A binder for this site on dTDP-4-dehydrorhamnose 3,5-epimerase, from a Solirubrobacterales bacterium, faced a mixed chemical problem: it had to cover nonpolar side chains scattered over strands and loops while accommodating the acidic and basic groups between them.

The target sequence was: MRRLATEIGDVVLLEHDVHGDERGFLVETFRESALPELGINTRFVQDNHSRSVGPVLRGIHMQRGQAKLVRCPSGRIWDVAVDLRPDSPTYKRWEGHELDGENHRQLFIPPGFGHGFCVLPHDENDSADVIYRLSTYYDPDLESGVAWDDPELAIEWPIENPVLSERDKSAPSLAEVAH

The starting design, a 75-residue minibinder, was: MSEKERRQREFYAKYVGKSYIRTDVLSAKNIEEAKKAYEEVKKKYGYSPELEETFEKYLKERKKKLEEEKKKKKR

Co-folded model of the target and the binder:
């Protein structure tokens, strides 16, 4: 397990050692004791598993005080972290990474960051499974969102005409949330 | 190569390919590893002038940082 280069210093991209042959593979996806030296000092308390079918985009979501460790064991996603901490030197900066079952990469999204992803086209599968490790339990009173296409954030999405939930369609702009 | 596959390659190269290049070139342990990472991106997403320009930018940055690390090691 090693840390790869990222654009925003608090964001951590992980690469894993994959052991395999023609029959398949084994990969260690989580080892709590290895995380502090890679810059992750978070304890995770809940895992979620989602499946998105078709050209779905989810986000931008945040739960106050929550960090996430995200992987895509089946399918392929463009996973995005955006710094929404108003006093941060990287406020409004974002970065995207492809996560899939071939690269086995995971993205750590610190507290105060927004998270979103979109499903990327796959040869035999137009769906993606995403597993999230969460540092806090689900709390709807702490949830917030920002529009995926906010003009100030200017996030680059490699998808045309995404399918969105009603929540994500109606998410406020950054300008609306800041005031 | 089908029209659909060609459009997908162009679309991916514009966003995803650039992300891979930045990540893998700046994370490379040496210049050979950085060049290998770029070859894998070209194999997966195809060649484009934009990807080449992106690679040259980050290769230059990585070369400078590796040279600085080498100087610190001598001290």
């Amino acid at each position: 397990m090693r840390r790869l280069a990222t654009e925003i210093g608090d964001v951590v991209l992980l690469e894993h050692d994959v052991h395999g042959d023609e029959r398949g593979f084994l990969v260690e996806t989580f080892r709590e004791s290895a995380l502090p030296e890679l810059g992750i000092n978070t304890r995770f308390v809940q895992d979620n598993h989602s499946r998105s079918v078709g050209p779905v985009l989810r986000g931008i979501h945040m739960q106050r005080g929550q960090a996430k460790l995200v992987r895509c064991p089946s399918g392929r996603i463009w996973d995005v972290a955006v710094d929404l901490r108003p006093d941060s030197p990287t406020y409004k900066r974002w970065e995207g990474h492809e996560l899939d079952g071939e690269n086995h990469r995971q993205l750590f999204i610190p507290p105060g960051f927004g998270h979103g992803f979109c499903v990327l086209p796959h040869d035999e599968n137009d769906s993606a499974d995403v597993i999230y490790r969460l540092s806090t339990y689900y709390d709807p009173d702490l949830e917030s969102g920002v529009a995926w296409d906010d003009p100030e954030l200017a996030i680059e999405w490699p998808i045309e005409n995404p399918v969105l939930s009603e929540r994500d369609k109606s998410a406020p702009s950054l300008a609306e949330v800041a005031h | 190569m089908s029209e659909k596959e060609r459009r997908q390659r162009e679309f991916y190269a514009k966003y995803v390919g650039k992300s891979y290049i930045r990540t893998d070139v700046l994370s490379a342990k040496n210049i050979e590893e950085a060049k290998k990472a770029y070859e894998e991106v070209k194999k997966k997403y195809g060649y484009s002038p934009e990807l080449e320009e992106t690679f040259e930018k980050y290769l230059k940055e990585r070369k400078k940082k590796l040279e600085e690390e080498k100087k610190k090691k001598k001290r």

Every structure, and every gain, loss or tie in binding, was a computational estimate rather than a measurement.

The binder's first helix made most of the interface. Its Phe11, Tyr15 and Val16 gathered around target Pro158, Ser19 lay against target Trp78, and Asp24 paired with target Arg105. From the second helix, Lys44 and Tyr45 reached target Glu98. Each mutant was made from, and compared with, the best design so far, called the template.

The first mutant combined Phe11 to Leu, Arg22 to Asn and Glu33 to Asn, and was predicted to bind far more weakly than the template. Leu11 kept the old packing, while Asn22 hydrogen-bonded to target Glu7 instead of the Thr6 backbone. Binder Thr23 and Ser27 lost their hold on target Leu4 and Ala5, suggesting that this end of the helix had loosened.

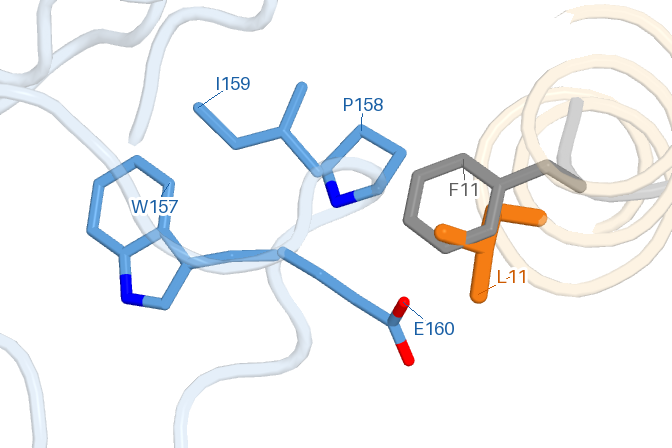
Phe11 to Leu beside target Pro158, Ile159 and Glu160, with the old side chain gray, the new one orange and target residues blue. Here and below, any dashes link polar atoms that lie close in one sampled model; the text goes by what most predictions agree on, which may be fewer bonds.

For Ser19 to Asp with Tyr45 to Phe, the takeaway was that predicted binding deteriorated. Position 19 traded its hydrogen bond to the target Gly96 backbone for one to His97, and Phe45 lacked the hydroxyl that had reached target Glu98. Either change could have been responsible.

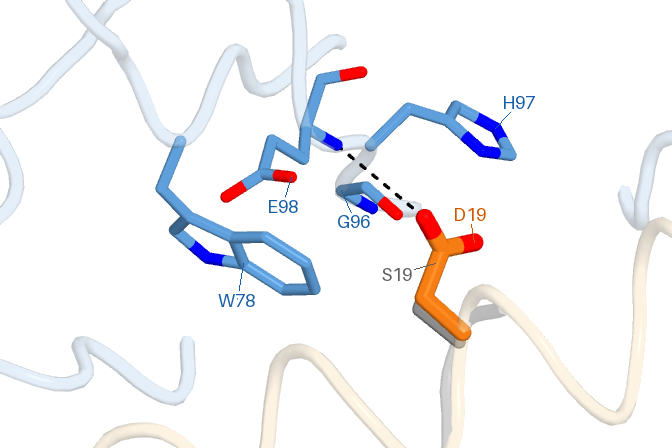
Ser19 to Asp beside target Trp78, Gly96 and His97.

Phe11 to Trp and Asp24 to Lys were evaluated together, and the computed call was strongly unfavorable. The mutant could not be placed reliably on the target. Charge repulsion was a plausible cause, since lysine replaced the partner of target Arg105, but the bulky tryptophan may also have contributed.

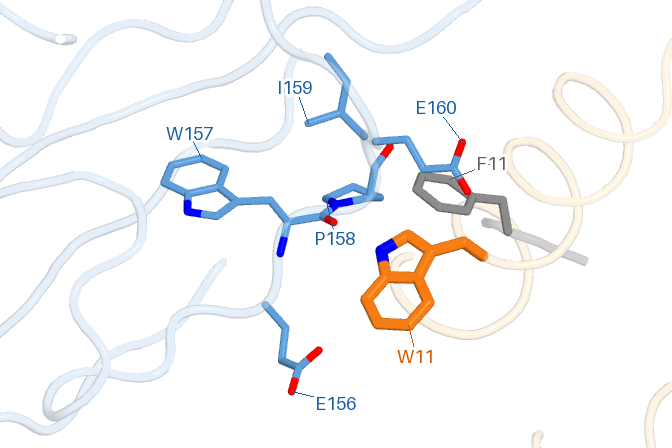
Phe11 to Trp beside the target stretch from Glu156 to Glu160.

When Phe11 to Leu, Asn30 to Ser and Lys44 to Arg were introduced, predicted binding improved. Leu11 covered the same target residues as phenylalanine, Ser30 made no lasting contact, and Arg44 kept the salt bridge to target Glu98. Binder Thr23 gained a hydrogen bond to target His97, while Tyr45 lost its bond to target Glu98. These contacts did not single out a cause, and all three swaps passed into the new template.

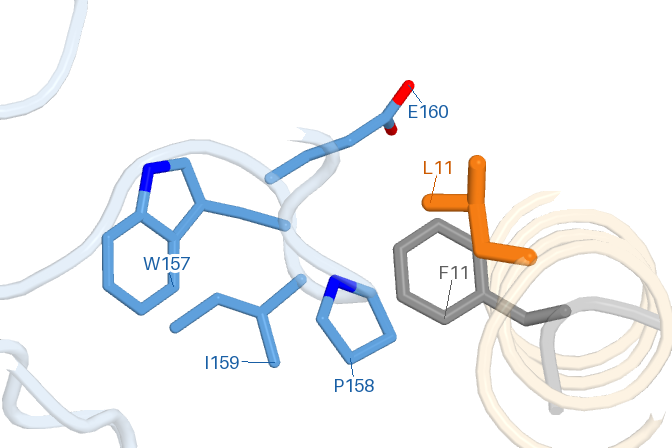
Phe11 to Leu beside target Trp157, Pro158, Ile159 and Glu160.

With Gln8 to Asn and Asp24 to Ala, binding was expected to be far weaker than the template's. Position 8 only grazed the target either way. Alanine, however, could not pair with target Arg105, and binder Tyr20 came away from target Glu98 and Asn103, so damage to this polar cluster seemed the likelier explanation.

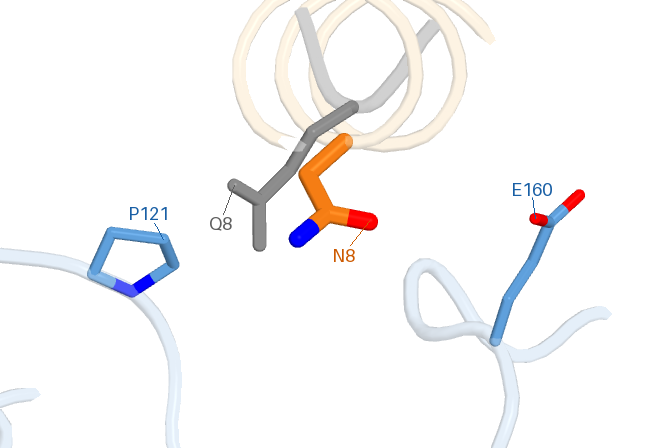
Gln8 to Asn beside target Pro121 and Glu160.

Val16 to Tyr and Arg22 to Lys, both within the binding helix, strongly disfavored modelled binding. No dependable arrangement of the complex emerged. Valine had fitted among target Trp78, Glu98 and Pro158, where an aromatic ring may have been too large, though the lysine could not be cleared of blame.

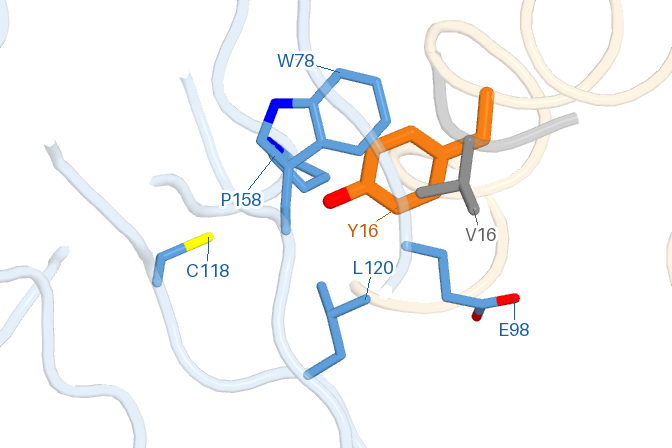
Val16 to Tyr among target Trp78, Glu98, Leu120 and Pro158.

Set against the template, the mutant with Arg7 to His and Asp24 to Tyr was predicted to bind more weakly. His7 hydrogen-bonded to target Glu160, and Tyr24 reached target Leu4 and Glu15. These contacts apparently did not repay the lost salt bridges to target Glu160 and Arg105.

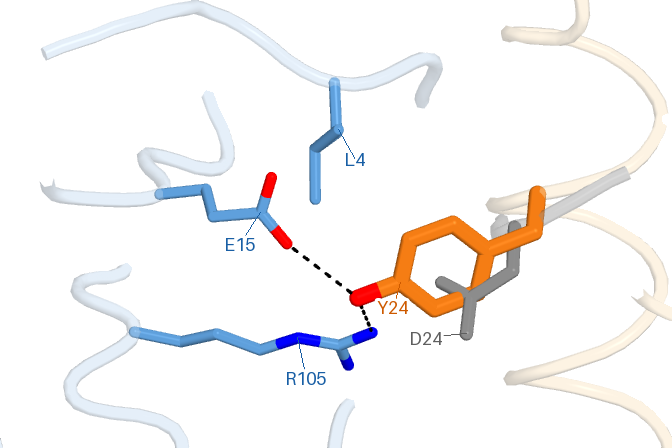
Asp24 to Tyr beside target Leu4, Glu15 and Arg105.

The takeaway for Gln8 to Glu, Arg22 to Thr and Leu26 to Asn was a decline in computed binding. Arg22 had formed a salt bridge with target Glu7, and Leu26 had rested on target Ala5. Their replacements hardly reached either partner, probably weakening the grip on that loop, and Glu8 found no stable contact.

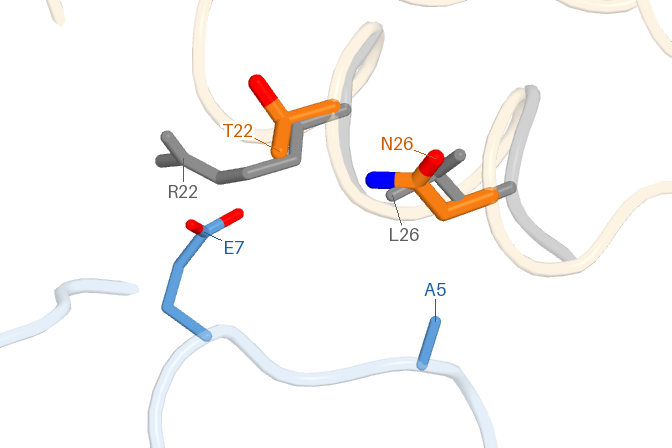
Arg22 to Thr and Leu26 to Asn beside target Ala5 and Glu7.

Tyr12 to Trp, Ser19 to Asp and Lys29 to Thr were assessed next, and the prediction was strongly unfavorable. Tyr12 had lain against target Leu120 and Pro158 and bonded to the Pro121 backbone. A larger ring there, or a charge beside target Trp78, may have fitted poorly, but without a trustworthy structure this remained conjecture.

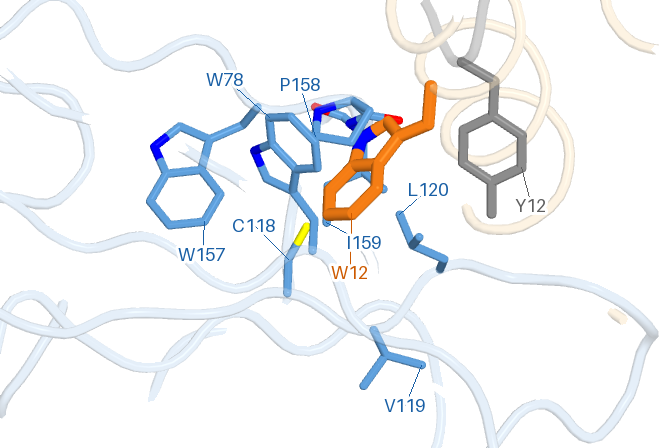
Tyr12 to Trp, laid onto the earlier design's pose, near target Trp78, Leu120 and Pro158.

When Arg7 to Gln, Tyr20 to Thr and Asp24 to Glu were introduced, predicted binding held steady. Position 20 lost its contacts and binder residues 7 and 22 their salt bridges, but Glu24 still paired with target Arg105. New links from binder Arg44 to target Asp100 and from binder Tyr45 to target Glu98 may have compensated. The template stayed unchanged.

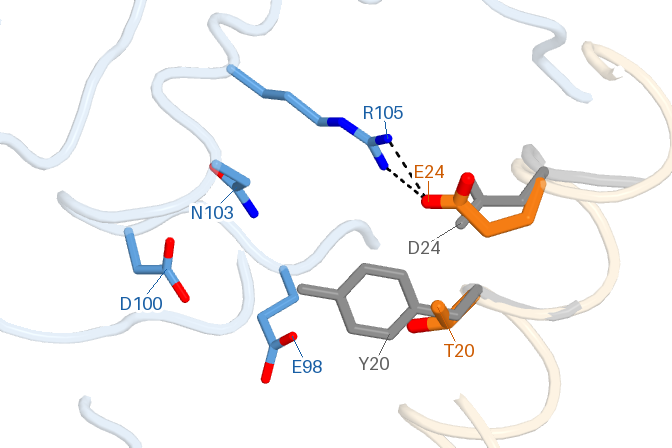
Tyr20 to Thr and Asp24 to Glu beside target Glu98, Asp100, Asn103 and Arg105.

For Ser27 to Asp, Lys29 to Ile and Arg44 to Lys, the expectation was much weaker binding, and the binder's placement became uncertain. Ser27 had sat close against target Arg2, Leu4 and the Ala5 backbone, perhaps leaving little room for a carboxylate. Lysine at 44 had been tolerated in the starting design, making it a less likely sole cause.

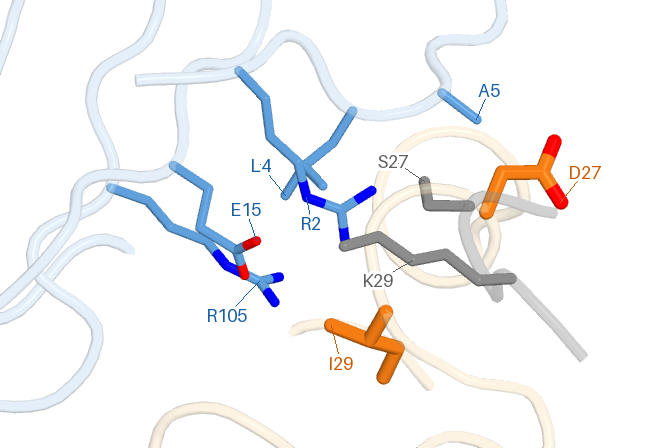
Ser27 to Asp and Lys29 to Ile, laid onto the earlier design's pose, near target Arg2, Leu4 and Ala5.

Within the binding region, Arg7 to Phe, Tyr15 to Phe and Arg44 to Tyr disfavored predicted binding. Phe15 kept the packing against target Glu156, Trp157 and Pro158. Neither Phe7 nor Tyr44 could keep the salt bridges to target Glu160 and Glu98, however, and binder Arg22 lost its own to target Glu7. The missing ion pairs seemed a likelier cause than the missing hydroxyl.

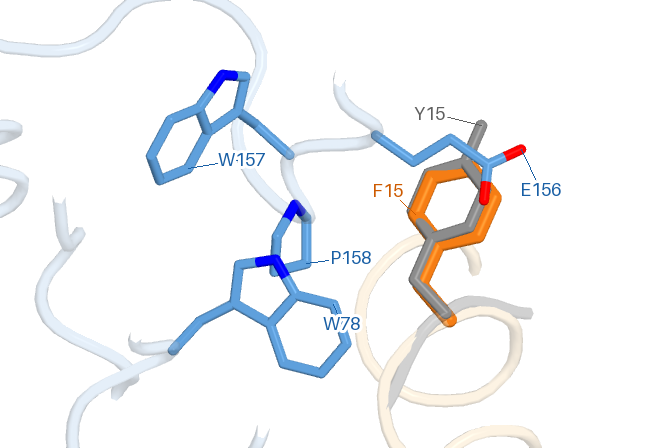
Tyr15 to Phe beside target Trp78, Glu156, Trp157 and Pro158.

Compared with the template, the mutant carrying Leu11 to Lys, Ser19 to Ala and Asp24 to Glu was predicted to bind more weakly. Lys11 paired with target Glu160 but left Ile159, and Ala19 had no hydroxyl for the target Gly96 backbone. Glu24 kept its salt bridge, although binder Tyr20 let go of target Glu98 and Asn103. Any of these losses could have mattered.

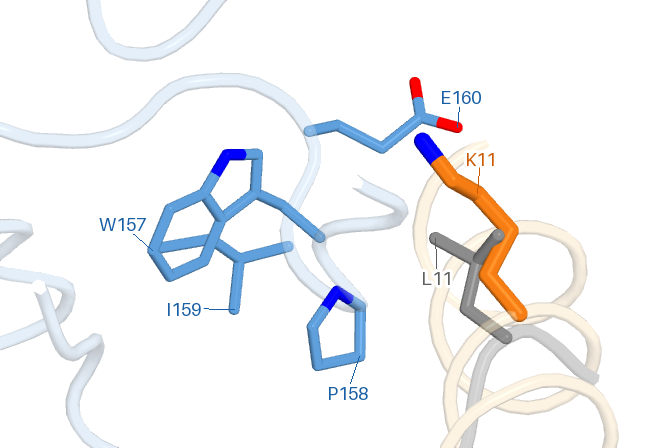
Leu11 to Lys beside target Pro158, Ile159 and Glu160.

For Ser27 to Glu with Arg44 to Met, the upshot was a steep fall in predicted binding. Glu27 gained a salt bridge to target Arg2, but Met44 gave up the one to target Glu98, and binder Thr23 lost target His97. A new ion pair was thus no guarantee of progress, perhaps because charged groups must shed water to meet.

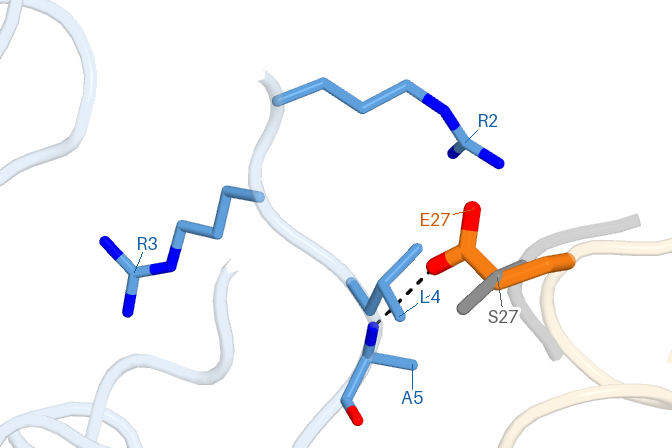
Ser27 to Glu beside target Arg2, Leu4 and Ala5.

Leu11 to Met and Ser19 to Arg were evaluated, and the computed verdict was strongly unfavorable. Methionine preserved leucine's packing. Arg19 reached target Glu7 but abandoned the Gly96 backbone, and binder Thr23 again lost target His97. Like the aspartate and alanine mutants, this suggested that serine's hydrogen bond was hard to replace.

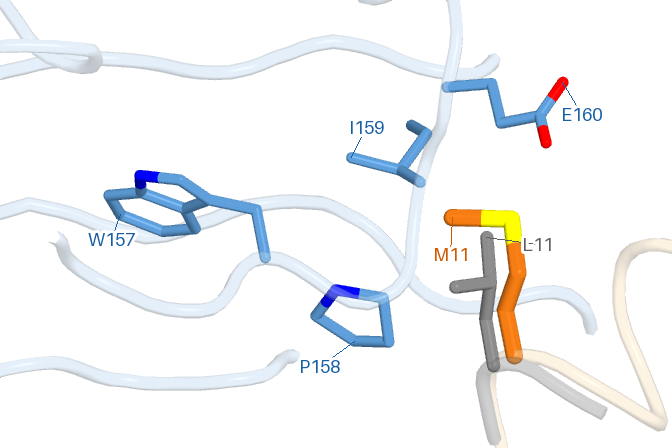
Leu11 to Met beside target Pro158, Ile159 and Glu160.

When Leu11 to Ile, Tyr12 to Phe and Tyr45 to Glu were introduced, modelled binding declined. Ile11 no longer touched target Ile159, and Phe12 packed without bonding to the target Pro121 backbone. Binder Arg22 and Arg44 also lost their salt bridges, the latter possibly because neighboring Glu45 competed with target Glu98.

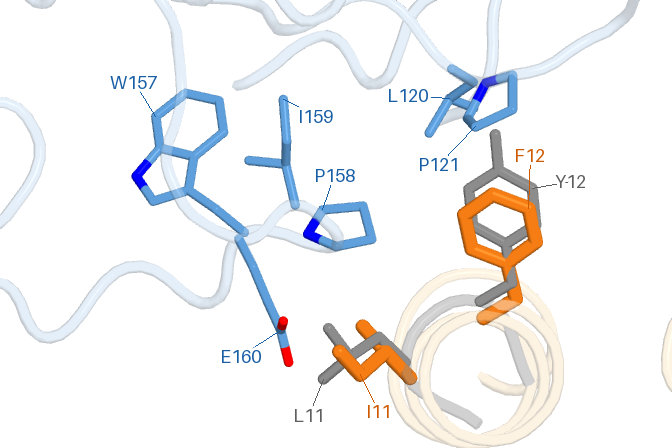
Tyr12 to Phe and Leu11 to Ile beside target Leu120, Pro121, Pro158 and Ile159.

With Tyr12 to Glu and Lys42 to Val, binding was expected to be stronger than the template's. Glu12 exchanged the ring's contacts for a salt bridge with target Arg76, a positive charge lying close to binder Arg44, and may thereby have eased their repulsion. Binder Gln8 also settled against target Pro121 and bonded to the Pro158 backbone, though binder Arg22 lost its salt bridge. Val42 made no lasting contact, but an indirect effect remained possible. Both swaps were carried forward.

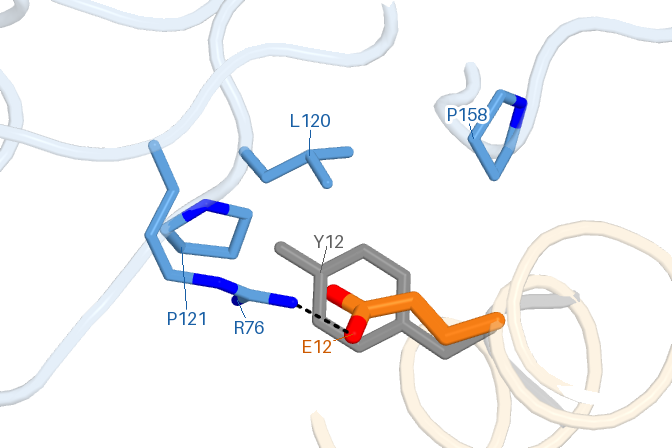
Tyr12 to Glu beside target Arg76, Leu120, Pro121 and Pro158.

Lys29 to Arg and Ile31 to Val had a neutral influence on predicted binding. Position 29 still held a positive charge near target Arg2, and position 31 stayed out of the interface. Neither swap was kept.

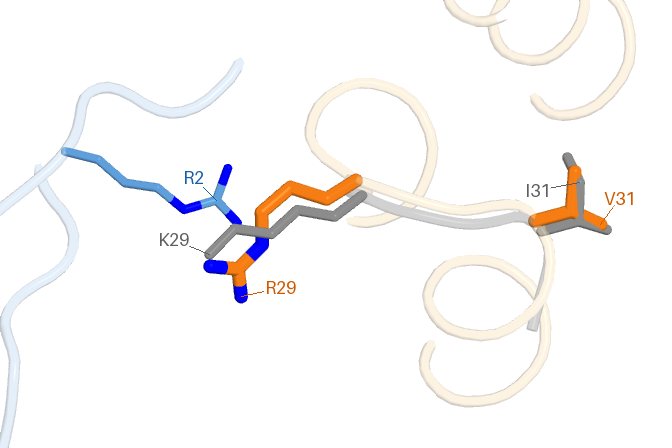
Lys29 to Arg and Ile31 to Val, shown with target Arg2.

The best design therefore carried Leu11, Glu12, Ser30, Val42 and Arg44. Its interface was modelled with confidence, and it was predicted to bind far better than the starting design.

Its sequence was: MSEKERRQRELEAKYVGKSYIRTDVLSAKSIEEAKKAYEEVVKRYGYSPELEETFEKYLKERKKKLEEEKKKKKR

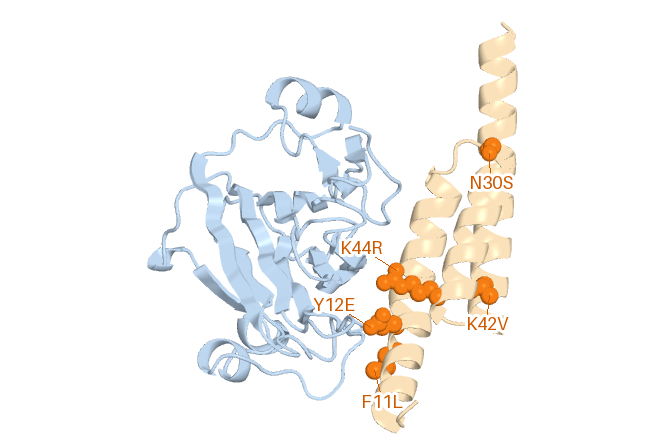
The whole final complex, with the target pale blue, the binder pale orange and the side chains that differ from the start as orange spheres.

Because swaps always came in groups, the preferences of single positions remained inferences. The predictions favored nonpolar packing around target Pro158 and Trp78, supplied by binder Leu11, Tyr15 and a compact Val16, with binder Thr23 and Leu26 covering target Leu4 and Ala5. They favored small serines at binder positions 19 and 27, within reach of the target backbone. They also favored matched charges: binder acids at 12 and 24 for target Arg76 and Arg105, and binder arginines at 7, 22 and 44 beside target Glu160, Glu7 and Glu98. The changes to avoid, by these estimates, were tryptophan at binder position 11 or 12, a large ring at 16, charges at 19 or 27, and loss of the acid at 24 or the positive charge at 44.